# Side-chain replacements in a nanobody against a Campylobacter methyltransferase

The target was a class I SAM-dependent methyltransferase from Campylobacter concisus.

Target sequence, possibly a single domain: MAVFESYYNDFYKELSKIDMQNNSFSKIEDMLPKLYGNEEFLDIGCGYGSVSYELIKKGFSVSGVEINNEALKVLLDRGFKIYKKDISESLNINERFNIVLLLDVLEHVFDPMRLLEESVKLINRDNNDINAGGGVYHN

Starting nanobody, numbered sequentially rather than by an antibody scheme: QVQLQESGGGLVQAGGSLRLSCVASGRTISDDNMVWFRQAPGKERKFVAAIVPSVLLYAESVKGRFTISRDNAKNTVHLQMNSLKPEDTAVYYCHSQDPARLKSYWGKGTQVTVSS

Computed backbone of the complex, before any changes:
């Protein structure tokens, strides 16, 4: 764990330097439904959260799932609610969300179908205006 | 009604220490992410330290000087601040993130002033 964690920490540190300079909101803008302003988002495997941070700046609630401690510090500073979890394992999140994002994640997990199935279970299916466009959005 | 109340702030000379406390009422915080933020005059609120149940996280500027801890019996989170510097001057806020209800709560803050 220590050697593996050190390698991944160095990688994420360099990635955050690039990510912090880029506004990547365009990655999600065209895929999202019409938003009502109070949607609750979950960004699974969010890294430093640069894409969904644009949603936080617009006033939306965004939670992030991430395992890397350096990323978690940045996510907290950016206003995310965080879940420190390994997305290769069961998430065990007992809350529901209007929109779940899987951005640049599925090609990097061993079992993407399991992750998709877990993500669908996290969608709030109450019949109301917010949930009409709710769902899992991935690239 | 959930409330977070900070205490322990004050005026201290550089090199000194303070211990902040955040007492929660209205809910149990033992499973929450508990976070300290600070806001210097004219600046944005910045992350200081967090308990994310099984790990402790620190901003680089305070690592080695500050220690966050939780006393579940007293429903309280502490921030032990040692080797204080003038740049640590800020209002310190306690923040809780409730993983079960998508809610978060803020305290009213406690002033820390470090004189040179």
């Amino acid at each position: 764990m220590a050697v593996f964690e050190s390698y991944y920490n160095d990688f994420y540190k360099e990635l955050s330097k690039i990510d912090m300079q880029n506004n990547s909101f365009s990655k999600i803008e065209d895929m999202l439904p019409k938003l009502y302003g109070n949607e609750e988002f979950l960004d699974i495997g969010c890294g430093y959260g640069s894409v969904s941070y644009e949603l936080i700046k617009k006033g939306f609630s965004v939670s992030g799932v991430e395992i890397n401690n350096e990323a978690l510090k940045v996510l907290l500073d950016r206003g995310f609610k965080i879940y420190k979890k390994d997305i290769s394992e069961s998430l065990n999140i007992n809350e529901r969300f209007n929109i779940v994002l899987l951005l640049d994640v599925l090609e990097h997990v061993f079992d993407p179908m399991r992750l998709l199935e877990e993500s669908v279970k996290l969608i709030n299916r109450d019949n109301n205006d917010i949930n009409a466009g709710g769902g899992v959005y991935h690239n | 009604q959930v409330q977070l109340q900070e205490s322990g702030g004050g005026l201290v000379q550089a090199g000194g220490s303070l211990r902040l406390s955040c007492v929660a009422s209205g809910r149990t915080i033992s499973d929450d992410n508990m976070v300290w933020f600070r806001q210097a005059p004219g600046k944005e609120r910045k992350f200081v330290a967090a308990i994310v149940p099984s790990v402790l996280l620190y901003a680089e500027s305070v690592k080695g000087r500050f220690t966050i801890s939780r006393d579940n019996a007293k429903n309280t989170v502490h921030l032990q601040m040692n080797s204080l510097k003038p740049e640590d001057t800020a209002v310190y806020y306690c923040h809780s993130q409730d993983p079960a209800r998508l809610k978060s709560y803020w305290g009213k803050g406690t002033q820390v002033t470090v004189s040179s």

All structures and binding effects described here were model predictions, and experiments might show something different.

## 1. Positions 33 and 57

The binder received glycine in place of Asn33 in CDR1 and serine in place of Leu57 in CDR2. Asn33 had hydrogen-bonded to the backbone of target Ile82, while Leu57 had rested against target Asn69 and Lys73.

The variant ranked far worse than the starting design, which remained the incumbent. No reliable binding pose emerged. Losing the amide's hydrogen bond, the leucine's bulk, or both could have been responsible.

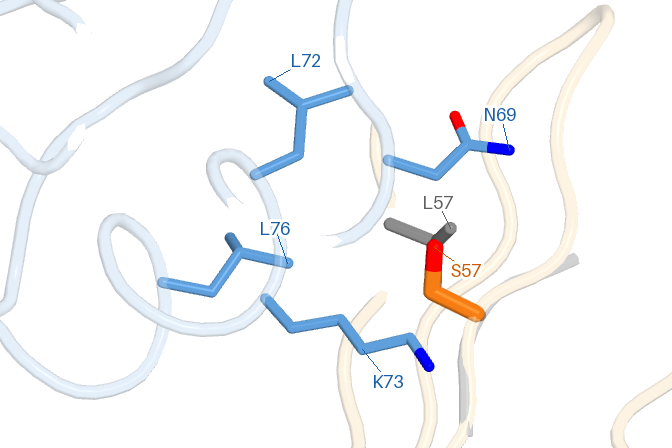
Serine in place of Leu57, overlaid on the earlier pose, with the old side chain gray, the new one orange, and target Asn69, Leu72, Lys73 and Leu76 blue. Each close-up shows one of several predicted models, with close polar atoms joined by dashes; a bond that most other predictions lack is treated as absent in the text.

## 2. Position 57

This step put phenylalanine in place of Leu57, the binder's contact with Asn69 and Lys73 on a target helix.

The result was a far poorer predicted binder, and its placement was uncertain. A rigid aromatic ring probably fitted the helix less well than leucine's branched chain, although both are hydrophobic.

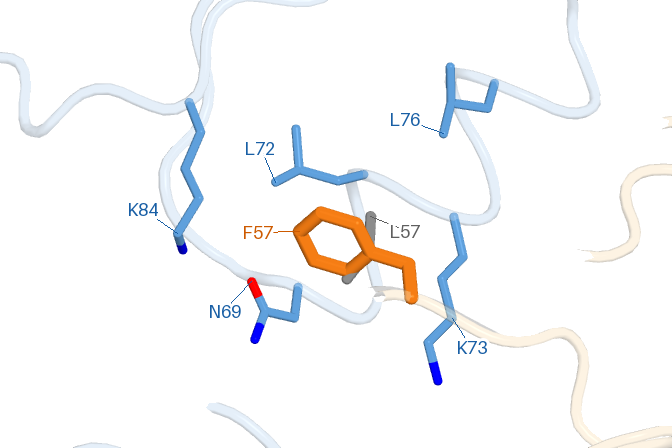
Phenylalanine in place of Leu57, overlaid on the earlier pose beside target Asn69, Leu72, Lys73, Leu76 and Lys84.

## 3. Position 33

The binder took histidine in place of Asn33, whose amide had bonded to the backbone of target Ile82.

The modelled interaction got much weaker, leaving no dependable pose. Histidine can also form hydrogen bonds, but a strand backbone has little freedom to adjust, so the ring may have offered the wrong geometry.

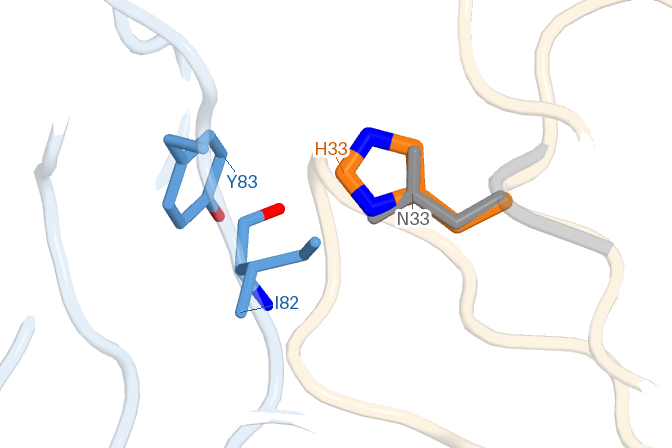
Histidine in place of Asn33, superimposed on the earlier pose near target Ile82 and Tyr83.

## 4. Position 98

In CDR3, tyrosine went in place of Asp98, which had made no consistent contact with the target.

The ranking was essentially unchanged, and the incumbent stayed. Tyrosine found no lasting partner either. Elsewhere, target Asp77 lost its salt bridge to binder Lys46 and its packing with binder Phe47, suggesting that neither contact was crucial.

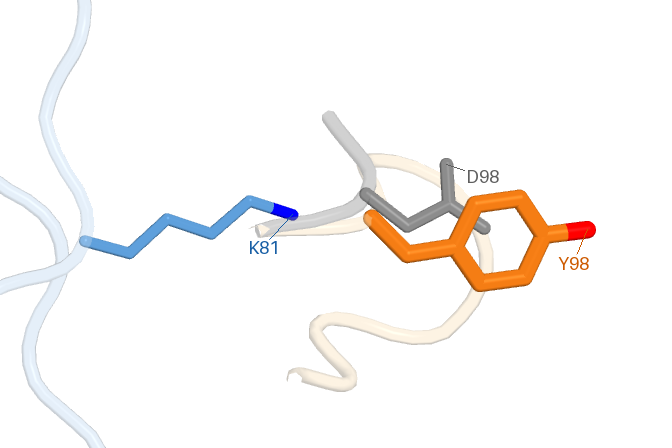
Tyrosine in place of Asp98, with target Lys81.

## 5. Positions 99 and 102

CDR3 received glycine in place of Pro99 and isoleucine in place of Leu102. The proline's backbone had hydrogen-bonded to target Tyr83, and the leucine had lain against target Glu40, Glu95 and Phe97.

This pair ranked worse and was dropped. Ile102 kept the same partners, whereas Gly99 had no persistent contact. The lost bond or a more flexible loop might have explained the decline, though isoleucine's different branching could also have contributed.

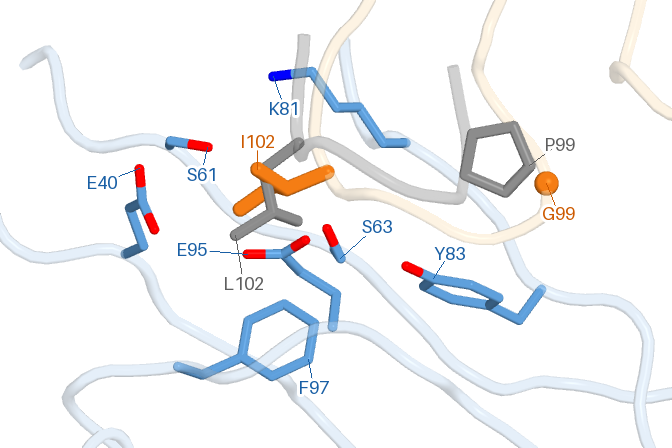
Glycine in place of Pro99 and isoleucine in place of Leu102, with target residues including Glu40, Tyr83, Glu95 and Phe97.

## 6. Positions 55 and 57

CDR2 took isoleucine in place of Val55, which had touched target Lys84, and aspartate in place of Leu57, the neighbor of target Asn69 and Lys73.

A much poorer predicted binder resulted, with no trustworthy pose. Aspartate may have been costly to strip of water at a packing site, even with a lysine nearby, but its effect could not be separated from isoleucine's.

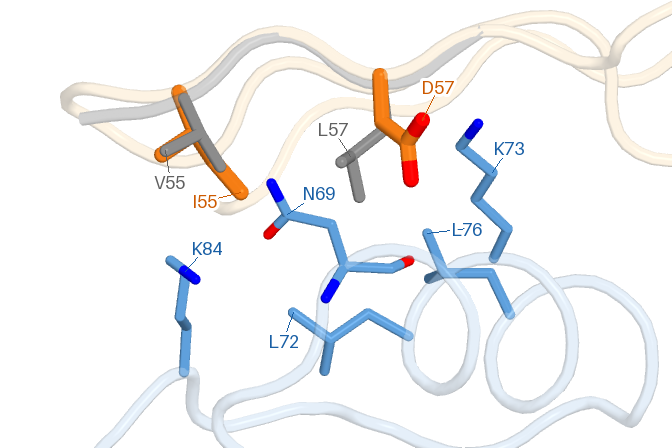
Isoleucine in place of Val55 and aspartate in place of Leu57, overlaid on the earlier pose near target Asn69, Lys73 and Lys84.

## 7. Position 58

Histidine was tried in place of Tyr58, a CDR2 residue whose backbone had hydrogen-bonded to target Lys73.

The modelled interaction stayed about as strong, and the replacement was not kept. His58 only grazed that lysine, while binder Pro99 gained packing against target Tyr83. These changes may have been minor or may have offset each other.

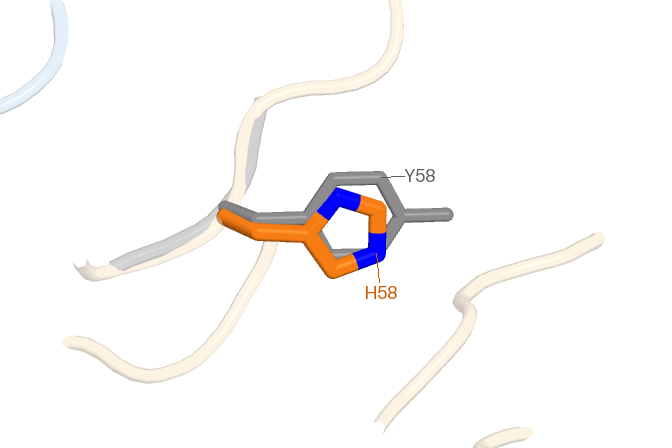
Histidine in place of Tyr58, with no target residue near enough to draw.

## 8. Position 97

This step placed histidine in place of Gln97 in CDR3. The glutamine had hydrogen-bonded to the backbones of target Phe80 and Ile82 and leaned on target Lys81.

The variant ranked far worse and could not be placed with confidence. Glutamine's flexible amide can donate and accept hydrogen bonds at once, in an arrangement the ring probably could not reproduce.

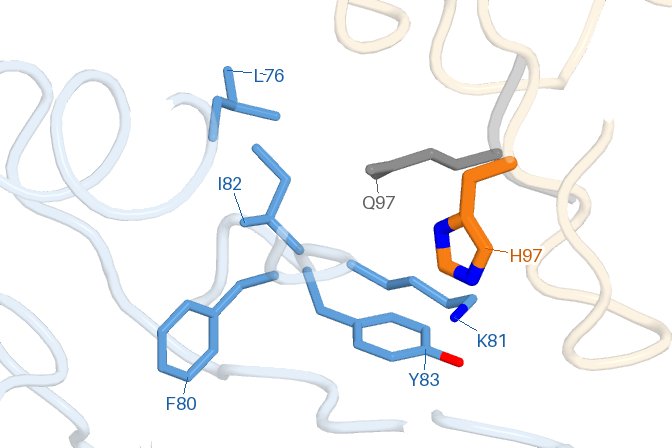
Histidine in place of Gln97, with target Leu76, Phe80, Lys81, Ile82 and Tyr83.

## 9. Positions 55 and 97

The binder received aspartate in place of Val55, beside target Lys84, and threonine in place of Gln97, which had engaged target Phe80 through Ile82.

The modelled interaction became far weaker, and the pose was unresolved. Threonine was plausibly too short to reach the target backbone, although exchanging valine's packing for a charge might also have hurt.

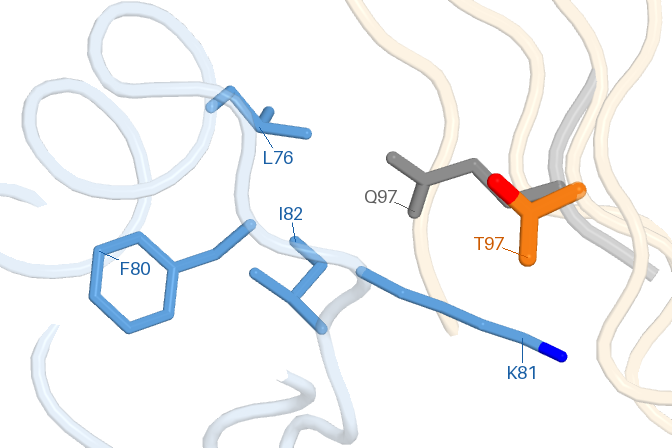
Threonine in place of Gln97, superimposed on the earlier pose with target Leu76, Phe80, Lys81 and Ile82.

## 10. Position 50

In CDR2, histidine went in place of Ala50, which had only brushed target Leu76.

This was a far poorer predicted binder, lacking a reliable pose. Light contact need not mean spare room, and the ring probably crowded a space that suited a methyl group.

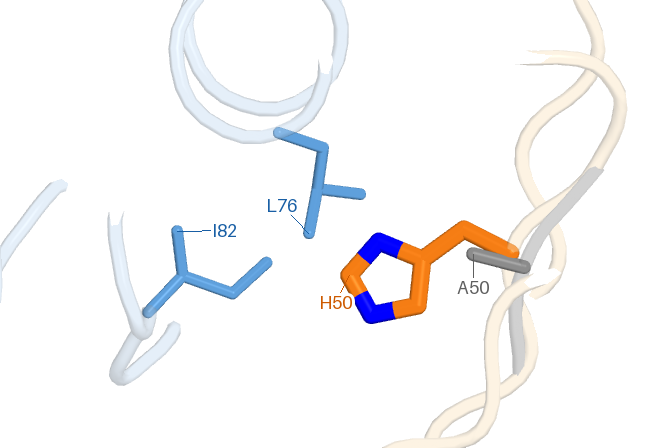
Histidine in place of Ala50, overlaid on the earlier pose near target Leu76 and Ile82.

## 11. Position 101

CDR3 took phenylalanine in place of Arg101, which had made only glancing contact with target Glu95.

The design ranked worse. The backbone of Phe101 hydrogen-bonded to that glutamate and binder Pro99 settled against target Tyr83, while binder Lys46 lost its salt bridge to target Asp77. That bridge had vanished harmlessly in step 4, so the contacts did not readily explain the decline.

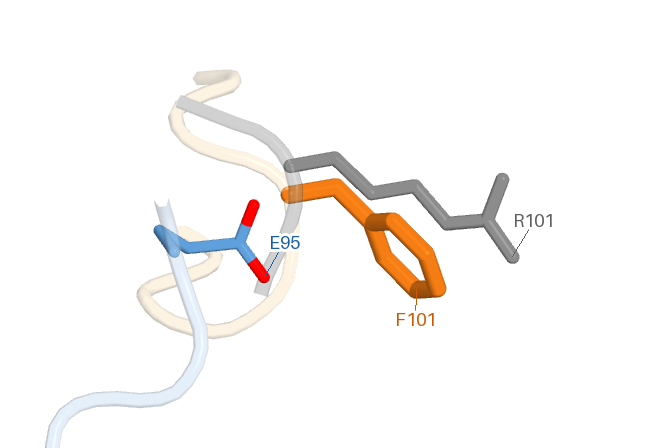
Phenylalanine in place of Arg101, beside target Glu95.

## 12. Positions 101 and 102

The binder received leucine in place of Arg101, at the fringe of target Glu95, and tyrosine in place of Leu102, which had contacted target Glu40, Glu95 and Phe97.

The modelled interaction weakened greatly, and no convincing pose remained. Tyrosine may have overfilled leucine's site, and removing the arginine may have carried its own cost.

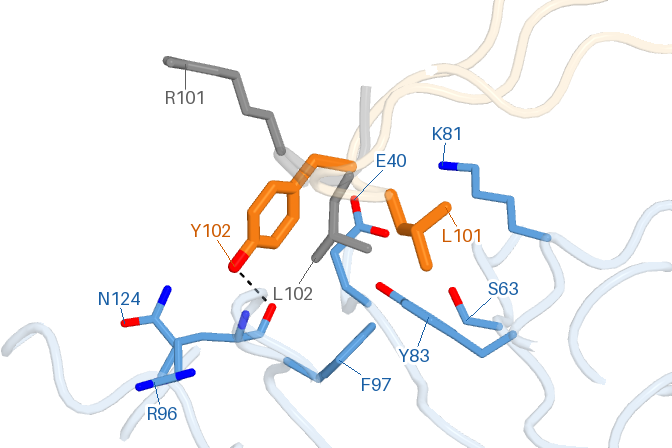
Leucine in place of Arg101 and tyrosine in place of Leu102, with target residues including Glu40, Lys81, Tyr83 and Phe97.

## 13. Position 57

Still on the starting binder, arginine went in place of Leu57, next to target Asn69 and Lys73.

It ranked far worse, with its position on the target uncertain. Repulsion from target Lys73 was possible, but neutral phenylalanine had also fared badly, pointing to a broader preference for leucine's size and shape.

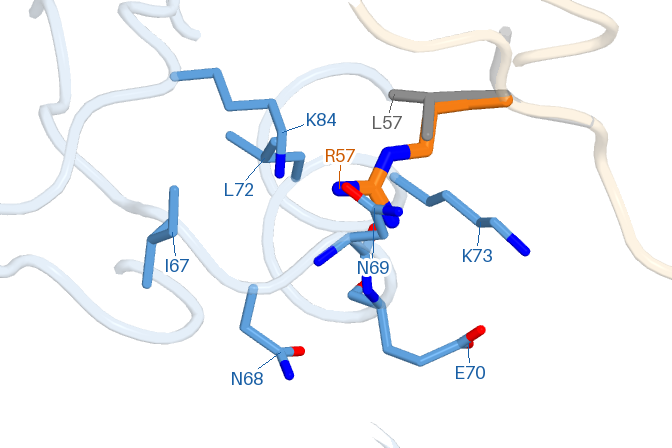
Arginine in place of Leu57, overlaid on the earlier pose among target residues including Asn69, Glu70, Leu72 and Lys73.

## 14. Positions 100 and 104

CDR3 received serine in place of Ala100, which had skimmed target Glu95, and glutamate in place of Ser104, which had lacked a steady partner.

The variant was a better predicted binder and became the incumbent. Ser100 lightly touched target Asn94 and Glu95, while Glu104 lay against target Lys81. A longer, negative side chain reaching a lysine offered a plausible explanation, but neither replacement was tested alone.

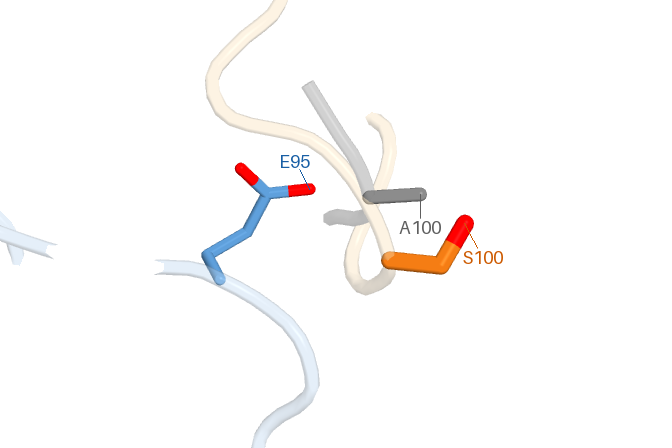
Serine in place of Ala100, near target Glu95.

## 15. Position 99

The new incumbent took leucine in place of Pro99, which had packed against target Tyr83 and hydrogen-bonded to it through the binder's backbone.

The modelled interaction got stronger, and the replacement was carried forward. Leu99 gave up the hydrogen bond but pressed against target Lys81 and Tyr83. That lysine also gained packing from binder Leu102 and a salt bridge with binder Glu104. The loop probably benefited from covering the lysine's hydrocarbon stem while pairing with its charged tip.

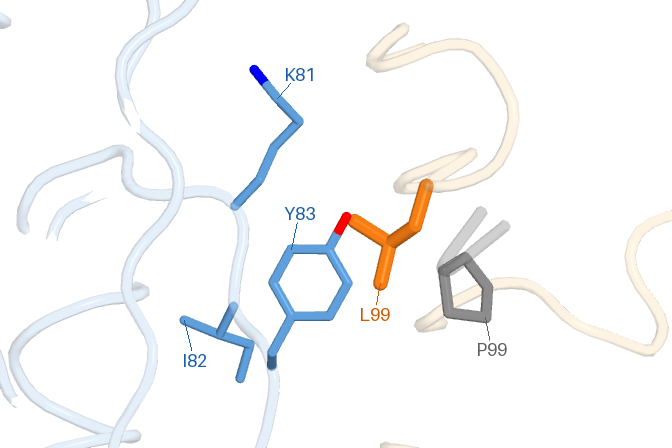
Leucine in place of Pro99, with target Lys81, Ile82 and Tyr83.

## 16. Positions 54 and 57

CDR2 received asparagine in place of Ser54, which had scarcely reached target Lys84, and serine in place of Leu57, which in this incumbent rested on target Asn69.

The pair ranked worse and was discarded. Neither new residue held a stable target contact. Lost leucine packing would have fitted the earlier results at position 57, though a contribution from Asn54 could not be excluded.

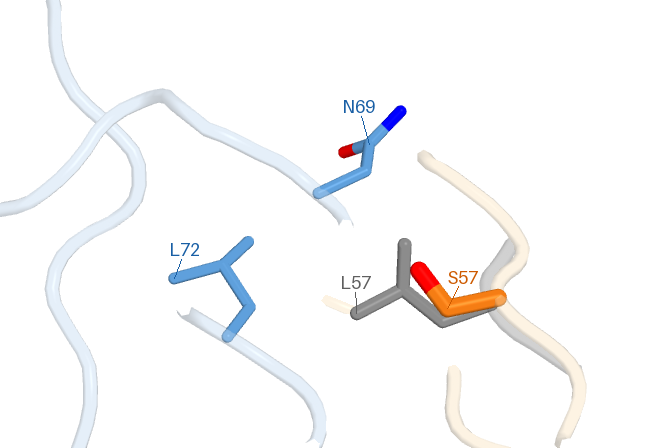
Serine in place of Leu57, with target Asn69 and Leu72.

## The final design and what the predictions favored

The best design came from step 15: QVQLQESGGGLVQAGGSLRLSCVASGRTISDDNMVWFRQAPGKERKFVAAIVPSVLLYAESVKGRFTISRDNAKNTVHLQMNSLKPEDTAVYYCHSQDLSRLKEYWGKGTQVTVSS

It carried serine in place of Ala100, glutamate in place of Ser104 and leucine in place of Pro99. It ranked far better than the start, and its interface was predicted with confidence.

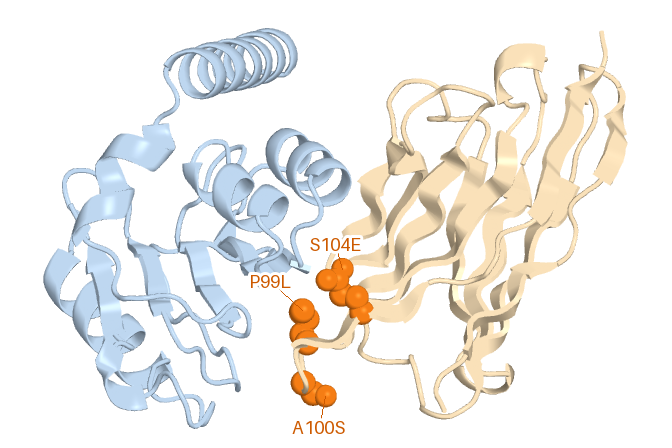
The whole final complex, with the target pale blue, the binder pale orange, and side chains that differ from the start as orange spheres.

The predictions favored amides at binder positions 33 and 97, bonding to the target backbone around Ile82. On the target helix, they favored leucine at binder position 57, accompanied by the framework aromatics Phe37 and Phe47, which were never varied. Binder Val52 and Val55 supplied compact packing against target Ile82 and Lys84.

In CDR3, the favored arrangement surrounded target Lys81 with aliphatic side chains at 99 and 102 and an acidic one at 104. Binder Leu102 also reached target Glu40, Glu95, Phe97 and Arg125.

The predictions argued against histidine at binder positions 33, 50 and 97, phenylalanine or arginine at 57, and phenylalanine at 101. Small polar residues at 57, threonine at 97, glycine at 99 and tyrosine at 102 also looked unfavorable, although that evidence came only from paired replacements.